Client: Two arginines sit side by side on a helix otherwise studded with glutamates. They stand out on the site I want a nanobody to hold, which belongs to an ester cyclase from bacteria.
Target, ester cyclase: MPEANEIVMRRFVEEVINEGHYSALPDLVHPNYVYRSPDQELRGADALKDLFTAYRAGLPDLKTSIDDLVVSGDKVVISITLTGTHEGDLMGIPATGKKLKIHGMVLSRFEEGKIIEEWEILDMLSMFQQLGVVSLPS
Starting nanobody: QVQLVESGGGLVQAGGSLRLSCAASGFTVRDAHSYWYRQAPGKEREWVAAIAANSDDTEYADSVKGRFTISRDNAKNTVYLQMNSLKPEDTAVYYCYVDPKDTYWGQGTQVTVSA

A model of the two together, with the target as the first chain:
Amino acid sequence: MPEANEIVMRRFVEEVINEGHYSALPDLVHPNYVYRSPDQELRGADALKDLFTAYRAGLPDLKTSIDDLVVSGDKVVISITLTGTHEGDLMGIPATGKKLKIHGMVLSRFEEGKIIEEWEILDMLSMFQQLGVVSLPS
Amino acid sequence: QVQLVESGGGLVQAGGSLRLSCAASGFTVRDAHSYWYRQAPGKEREWVAAIAANSDDTEYADSVKGRFTISRDNAKNTVYLQMNSLKPEDTAVYYCYVDPKDTYWGQGTQVTVSA
Repeated sequence: MPEANEIVMRRFVEEVINEGHYSALPDLVHPNYVYRSPDQELRGADALKDLFTAYRAGLPDLKTSIDDLVVSGDKVVISITLTGTHEGDLMGIPATGKKLKIHGMVLSRFEEGKIIEEWEILDMLSMFQQLGVVSLPS
Repeated sequence: QVQLVESGGGLVQAGGSLRLSCAASGFTVRDAHSYWYRQAPGKEREWVAAIAANSDDTEYADSVKGRFTISRDNAKNTVYLQMNSLKPEDTAVYYCYVDPKDTYWGQGTQVTVSA
């Protein structure tokens, strides 16, 4: 049911992303789960756990808010705002102490009430500008 | 100004029942997904039950299926968790959580189940 998929999507954001409760992953994602972004593809819940563990190491106070959510058939799309303070190594960048606020979009496809694949785009350019490692003409 | 106030916790013997209430203000509970979570001492907070916005669709953690029932009373703007056949393993602080636009948590209500 579309409402059940929305419940699972919001549980995933709160339990896994915001609280780091990776023990919830078998209940929320399909065994054949695939995560995609423009520069990587990860397969299975263990790879996803490693990704978020790495992000949380760089951003210990990582928080993702759902700004809007659209359900259509077996898909859920969320518009998100990710915040955190750069207190550890993040993508090879030593801690800067700067606060980050990054917008992103995630398309999640569901199978049998579990997330089976996701496409994520984060505003990485804005992130690098906020960290002071990229400058662009206005 | 979203506020959530949980109540109905207490001490109960194994096999007993309790009904928890989550009284909401600042939004209409019909319009948001509502969830119960619980946290036992020394453990991670875990999801227990959910009821969908604008429908009667419910979901439960495997550990409580058949024993717990989540419901909503729109006239009282309140979400309930009916807990039957309680076990010592159900001992925890129970939290109401809603997601109308931002995440809101209640302050929790203690449930203690004695052998």
What does the starting design do there?

Consultant: Everything said here about binding, structures and outcomes alike, comes from computed predictions, not measurements. Numbers simply count along each chain. The arginines are the target's R10 and R11, with E3, E6, E14, E15 and E19 on the same face. In the starting model, the binder's CDR1 places H33 against E6 and I7, and Y35 against I7 and R11. In CDR2, A50 meets I7, A52 meets E3, and D57 sits close to E3 with the same charge. In CDR3, D99 forms a salt bridge with R10 while Y97 lies on E14. Framework residues complete the contact: R45 pairs with E19, Y37 hydrogen-bonds to E15, and E44 to S23.

Client: Take A to V at position 52 in CDR2 with Y to I at position 97 in CDR3. The old residues rest on the target's E3 and E14 respectively. What happens?

Consultant: This design is expected to reduce affinity, so the starting design remains the incumbent. The model gives no trustworthy placement for V52 or I97, so there are no new contacts to read. Isoleucine lacks tyrosine's ring and hydroxyl, which may suit the charged E14 poorly, but the two mutations cannot be separated.

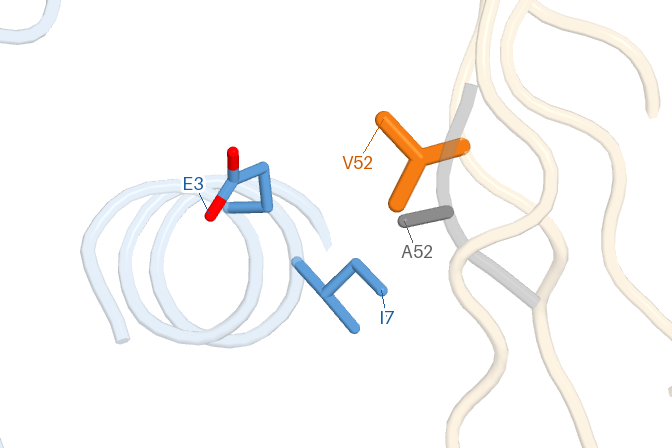
A to V at position 52, with the old side chain gray, the new one orange and target residues E3 and I7 blue. Each close-up shows one of several predicted models, with close polar atoms joined by dashes; only those that persist from model to model count as bonds in the text.

Client: Next, two mutations in CDR3: D to N at position 99, where the aspartate pairs with the target's R10, and T to L at position 103, where the threonine has only slight contact with E14.

Consultant: Together they are expected to reduce affinity strongly, and the incumbent stays. Neither new side chain is placed with confidence. Asparagine gives up the negative charge that faces R10, and leucine gives up a polar group near E14. Either loss could matter, and this design does not say which does.

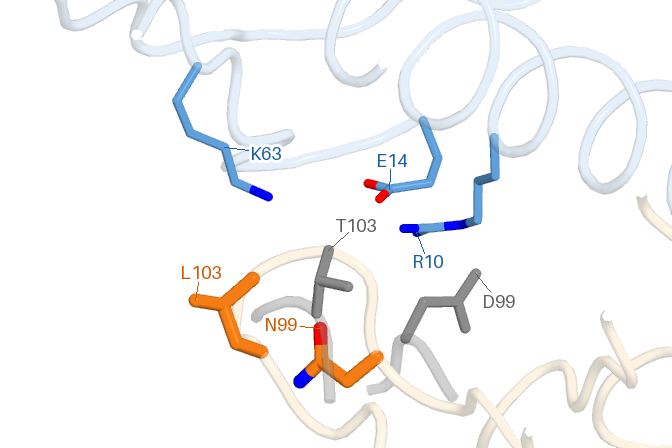
D to N at position 99 and T to L at position 103, laid onto the earlier design's pose, with target residues R10, E14 and K63.

Client: What about E to D at position 59, at the end of CDR2? The glutamate only grazes the target's A4.

Consultant: A reduction in affinity is expected, and the mutation is not carried forward. D59 has no reliable position in the model. The charge is unchanged, so the likelier issue is aspartate's shorter side chain, though so light a contact explains little.

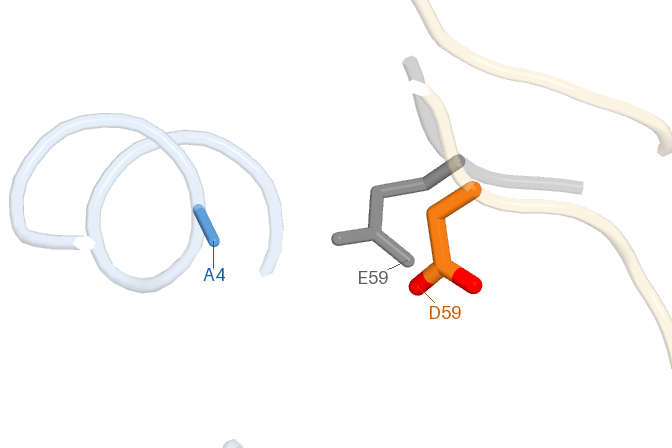
E to D at position 59, with target residue A4.

Client: Now H to K at position 33 in CDR1. The histidine hydrogen-bonds to the target's E6 and also lies against I7. Could a lysine do well beside a glutamate?

Consultant: Its charge looks suitable, yet the design is expected to reduce affinity strongly. The incumbent is unchanged. K33 is not confidently placed, so no replacement contact can be claimed. A plausible reason is that lysine has no aromatic ring to lay against E6 and I7.

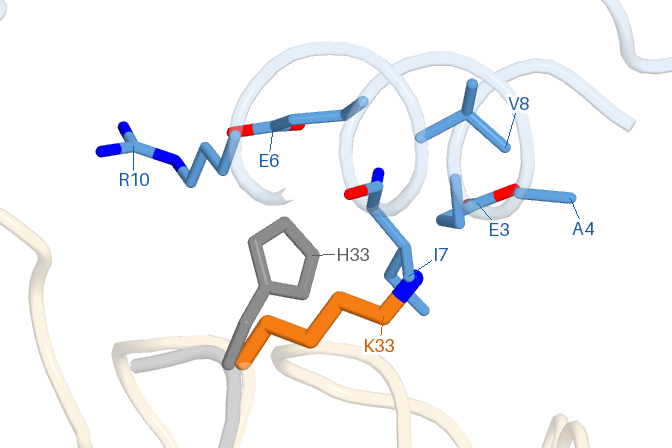
H to K at position 33, laid onto the earlier design's pose, with target residues E3, A4, E6, I7, V8 and R10.

Client: Consider A to P at position 50 in CDR2, where the alanine touches the target's I7, along with T to I at position 103 in CDR3, where the threonine lightly meets E14.

Consultant: This pair, too, is expected to reduce affinity strongly, and the incumbent holds. The modelled interface is too uncertain to assign contacts to P50 or I103. Proline restricts the backbone and isoleucine removes a hydroxyl near E14. Both are possible causes, and the design cannot tell them apart.

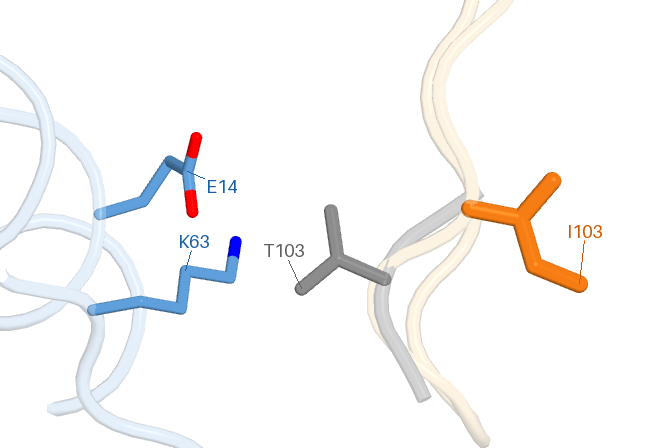
T to I at position 103, laid onto the earlier design's pose, with target residues E14 and K63.

Client: Then A to F at position 52, replacing the small residue against the target's E3, with K to I at position 101 in CDR3. That lysine makes a faint contact with I66.

Consultant: Affinity is expected to fall strongly, so neither mutation is kept. F52 and I101 both lack a dependable pose. Phenylalanine puts a large, greasy ring where alanine faced a charged glutamate, which may be unfavorable, but the loss of lysine could be just as important.

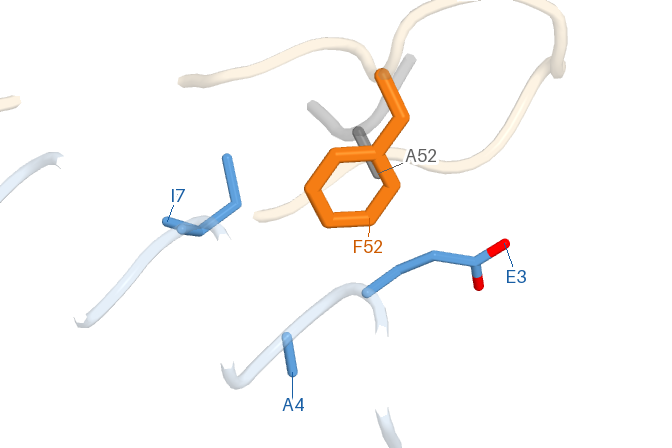
A to F at position 52, with target residues E3, A4 and I7.

Client: Suppose position 101 changes alone, K to H, starting again from the incumbent with its faint touch on the target's I66.

Consultant: On its own, this mutation is expected to reduce affinity strongly. The incumbent stays in place. H101 has no confident location, and the lysine's small contact does not explain so large an effect. The result does make position 101 a possible contributor to the previous loss.

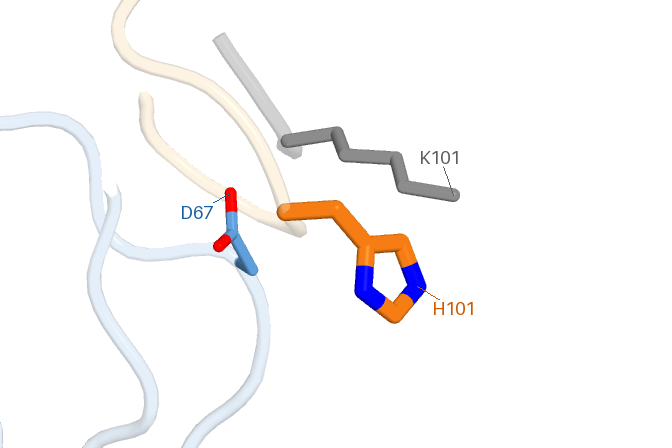
K to H at position 101, with target residue D67.

Client: And D to A at position 99 by itself? That removes the salt bridge to the target's R10.

Consultant: Affinity is expected to stay about the same, and the incumbent is retained. A99 still rests against R10, although the ion pair is gone. The inference is that this salt bridge adds little net affinity in the model. Losing the charge is therefore a weak explanation for the strong drop seen with N99 and L103 together.

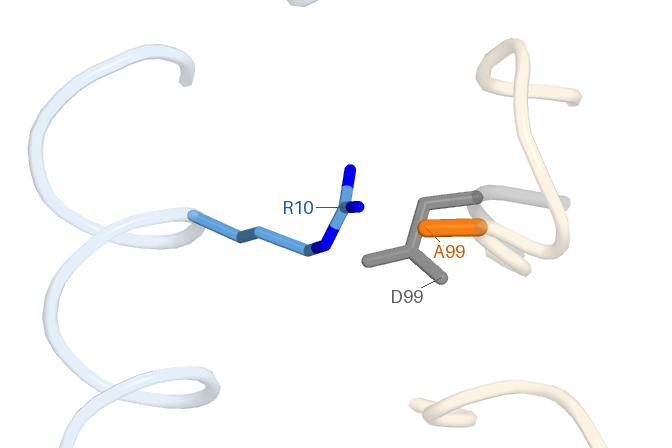
D to A at position 99, with target residue R10.

Client: Let's try R to S at position 30 in CDR1, where the arginine has no steady contact with the target, and T to S at position 103, still the light neighbor of E14.

Consultant: This design is expected to enhance affinity, and it becomes the incumbent with both mutations. S103 now hydrogen-bonds to E14, while S30 still has no steady contact. Serine keeps threonine's hydroxyl in a smaller side chain, which may help at position 103. The share due to position 30 remains unknown.

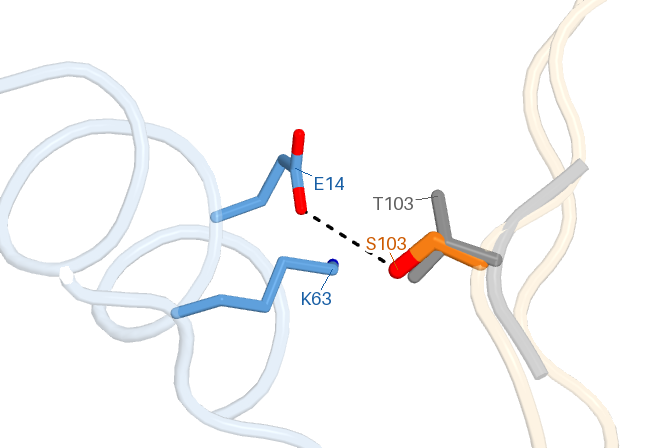
T to S at position 103, with target residues E14 and K63.

Client: From that incumbent, D to H at position 57 in CDR2. The aspartate sits near the target's E3, negative beside negative.

Consultant: The mutation is expected to enhance affinity strongly, and it is carried forward. H57 lies against the target's M1 and A4. The likely reason is that the repulsion from E3 is gone, while the larger histidine ring adds contact surface at the start of the target chain.

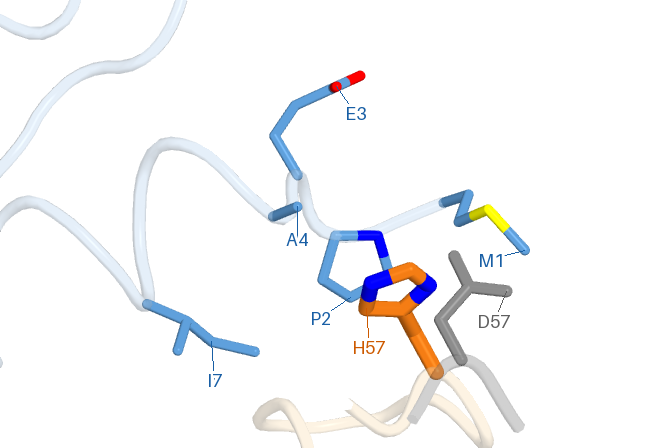
D to H at position 57, with target residues M1, P2, E3, A4 and I7.

Client: Back in CDR3, take D to L at position 102 and S to Y at position 103. In the current model the aspartate just reaches the target's S65, and the serine has only a slight contact with E14.

Consultant: Together they are expected to reduce affinity strongly, so S103 and D102 stay. Yet the model shows gains: the Y103 side chain hydrogen-bonds to the backbone of I66, and the binder's P100 now lies on R10. L102 has no steady contact. The visible contacts do not account for the loss, and they show that added contacts need not mean better predicted binding.

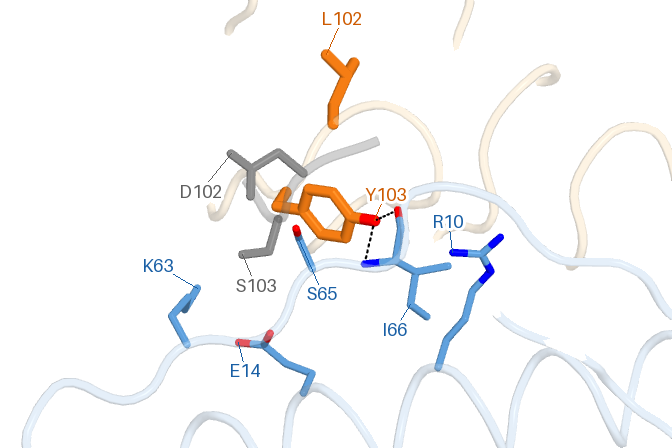
D to L at position 102 and S to Y at position 103, with target residues R10, E14, K63, S65 and I66.

Client: How about enlarging two CDR2 alanines, A to V at position 52 and A to L at position 53? A52 now has a marginal contact with the target's I7, and A53 has no steady contact.

Consultant: A reduction in affinity is expected, and the incumbent keeps both alanines. V52 does settle against E3 and I7, and L53 just reaches E6. But Y35 loses its contact with R11, and H57 loses A4. The added bulk may disturb these neighbors, though the two mutations are not separated.

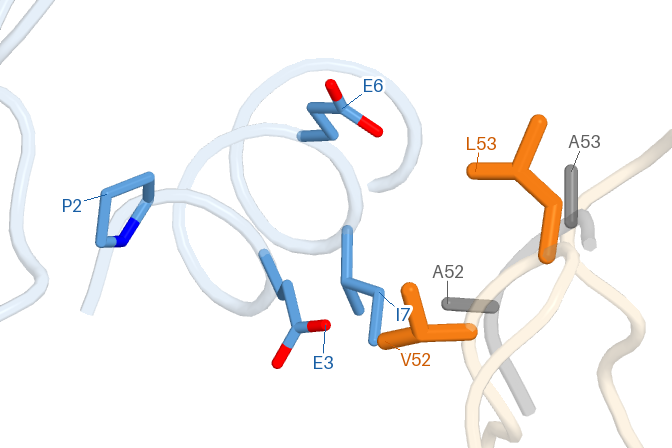
A to V at position 52 and A to L at position 53, with target residues P2, E3, E6 and I7.

Client: Position 50 also has an alanine, against the target's I7. What does A to L do there, alone?

Consultant: It is expected to reduce affinity strongly, and it is set aside. L50 cannot be placed with confidence. Leucine is greasy enough for I7, so size is the more likely problem: the space seems to suit alanine.

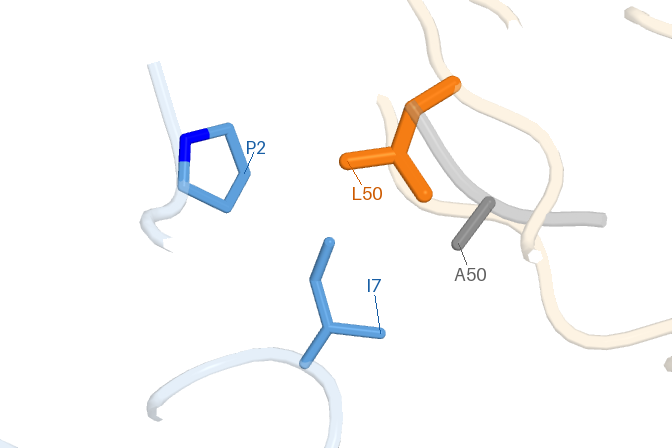
A to L at position 50, with target residues P2 and I7.

Client: Return to position 33, this time H to Y. The histidine hydrogen-bonds to the target's E6 and rests on E6, I7 and R10.

Consultant: No real change in affinity is expected, so H33 stays in the incumbent. Y33 repeats the hydrogen bond to E6 and the same three contacts, and the Y35 side chain gains a hydrogen bond to the backbone of I7. Tyrosine is aromatic and polar, as histidine is, which fits its tolerance where lysine fared badly.

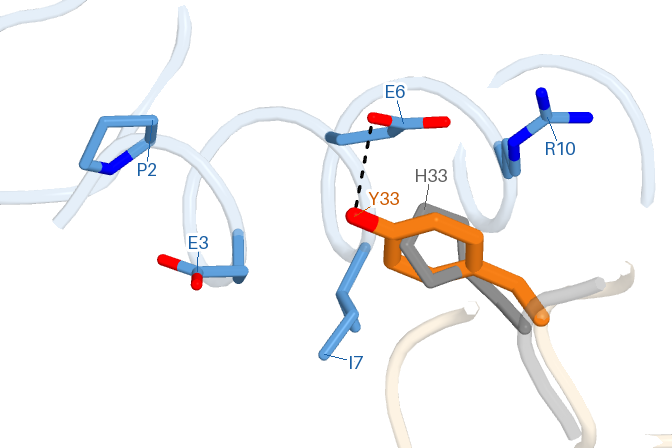
H to Y at position 33, with target residues P2, E3, E6, I7 and R10.

Client: Y to R at position 97 in CDR3, then. The tyrosine lies on the target's E14 and hydrogen-bonds to it.

Consultant: This one is expected to enhance affinity, and R97 joins the incumbent. Its side chain hydrogen-bonds to the backbone of the target's R10 and still covers E14. A positive charge beside that glutamate is the likely advantage.

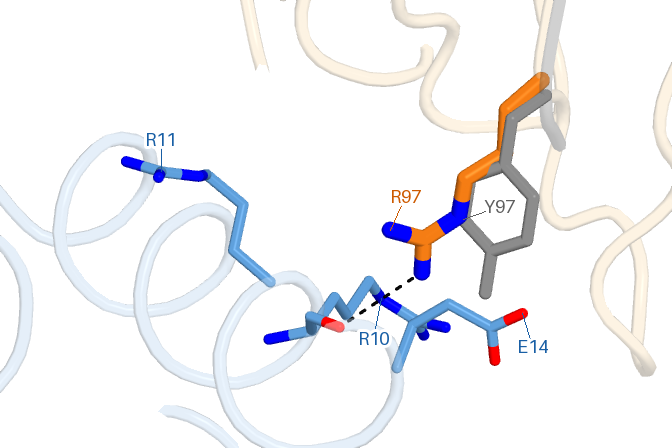
Y to R at position 97, with target residues R10, R11 and E14.

Client: What if position 97 goes from R to Y while N to G is made at position 54 in CDR2? N54 has no steady contact, and R97 has the ones you just described.

Consultant: The design is expected to reduce affinity, so R97 and N54 remain. Y97 recovers its hydrogen bond to E14 but gives up the one to the backbone of R10, and G54 touches nothing steadily. Losing arginine's positive charge beside E14 fits the drop, but any effect of glycine is mixed in.

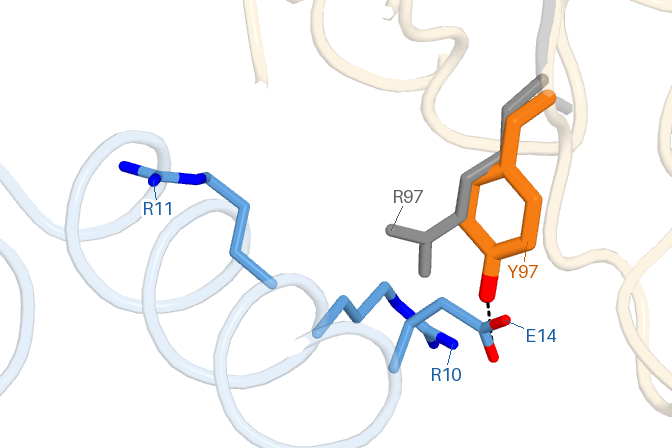
R to Y at position 97, with target residues R10, R11 and E14.

Client: And Y to M at position 35 in CDR1? The tyrosine has light contact with the target's I7, R10 and R11.

Consultant: Affinity is expected to hold about level, and the incumbent keeps Y35. M35 settles against R11. Both side chains are large enough to cover part of this surface, which may be why the exchange costs little.

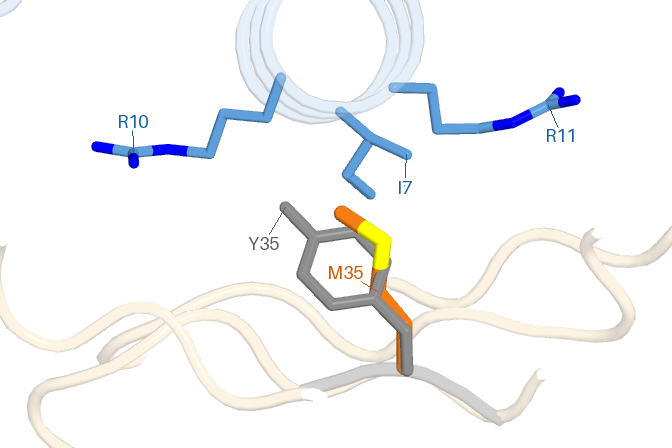
Y to M at position 35, with target residues I7, R10 and R11.

Client: Which design is best overall, then?

Consultant: The incumbent, which carries S30, H57, R97 and S103. Its predicted interface is confident, and its affinity is expected to be much higher than that of the starting design.
Final nanobody: QVQLVESGGGLVQAGGSLRLSCAASGFTVSDAHSYWYRQAPGKEREWVAAIAANSDHTEYADSVKGRFTISRDNAKNTVYLQMNSLKPEDTAVYYCRVDPKDSYWGQGTQVTVSA

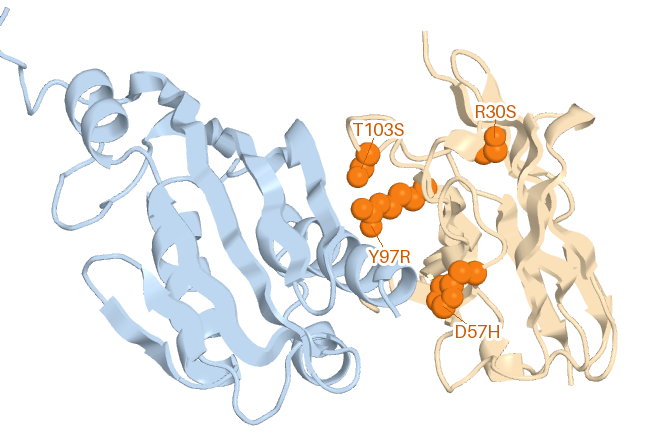
The whole final complex, with the target pale blue, the binder pale orange and the side chains that differ from the start shown as orange spheres.

Client: So what does this target want from a binder?

Consultant: The predictions favor matching its glutamate-rich helix without crowding it. Position 57 carries the largest gain: avoid a negative charge near E3, and use a side chain such as histidine that can reach M1 and A4. At position 97, favor a positive charge beside E14. At position 33, keep an aromatic, polar residue facing E6 and I7; lysine is a poor substitute.

Position 50 should stay small against I7. Alanine is also the safer choice at position 52, although every larger residue there was paired with another mutation. Keep K101 and E59, even though their contacts explain little. Serine at position 103 looks favorable, but it arrived with S30, and the larger residues tried there also came with partners.

Some positions are more forgiving. Position 35 accepts tyrosine or methionine, and D99 can become alanine at little predicted cost despite its salt bridge with R10. In the framework, R45 pairs with E19, Y37 bonds to E15 and E44 to S23. These contacts are present in the final model, but no mutation tests them, so keeping them is a sensible default, not a demonstrated need.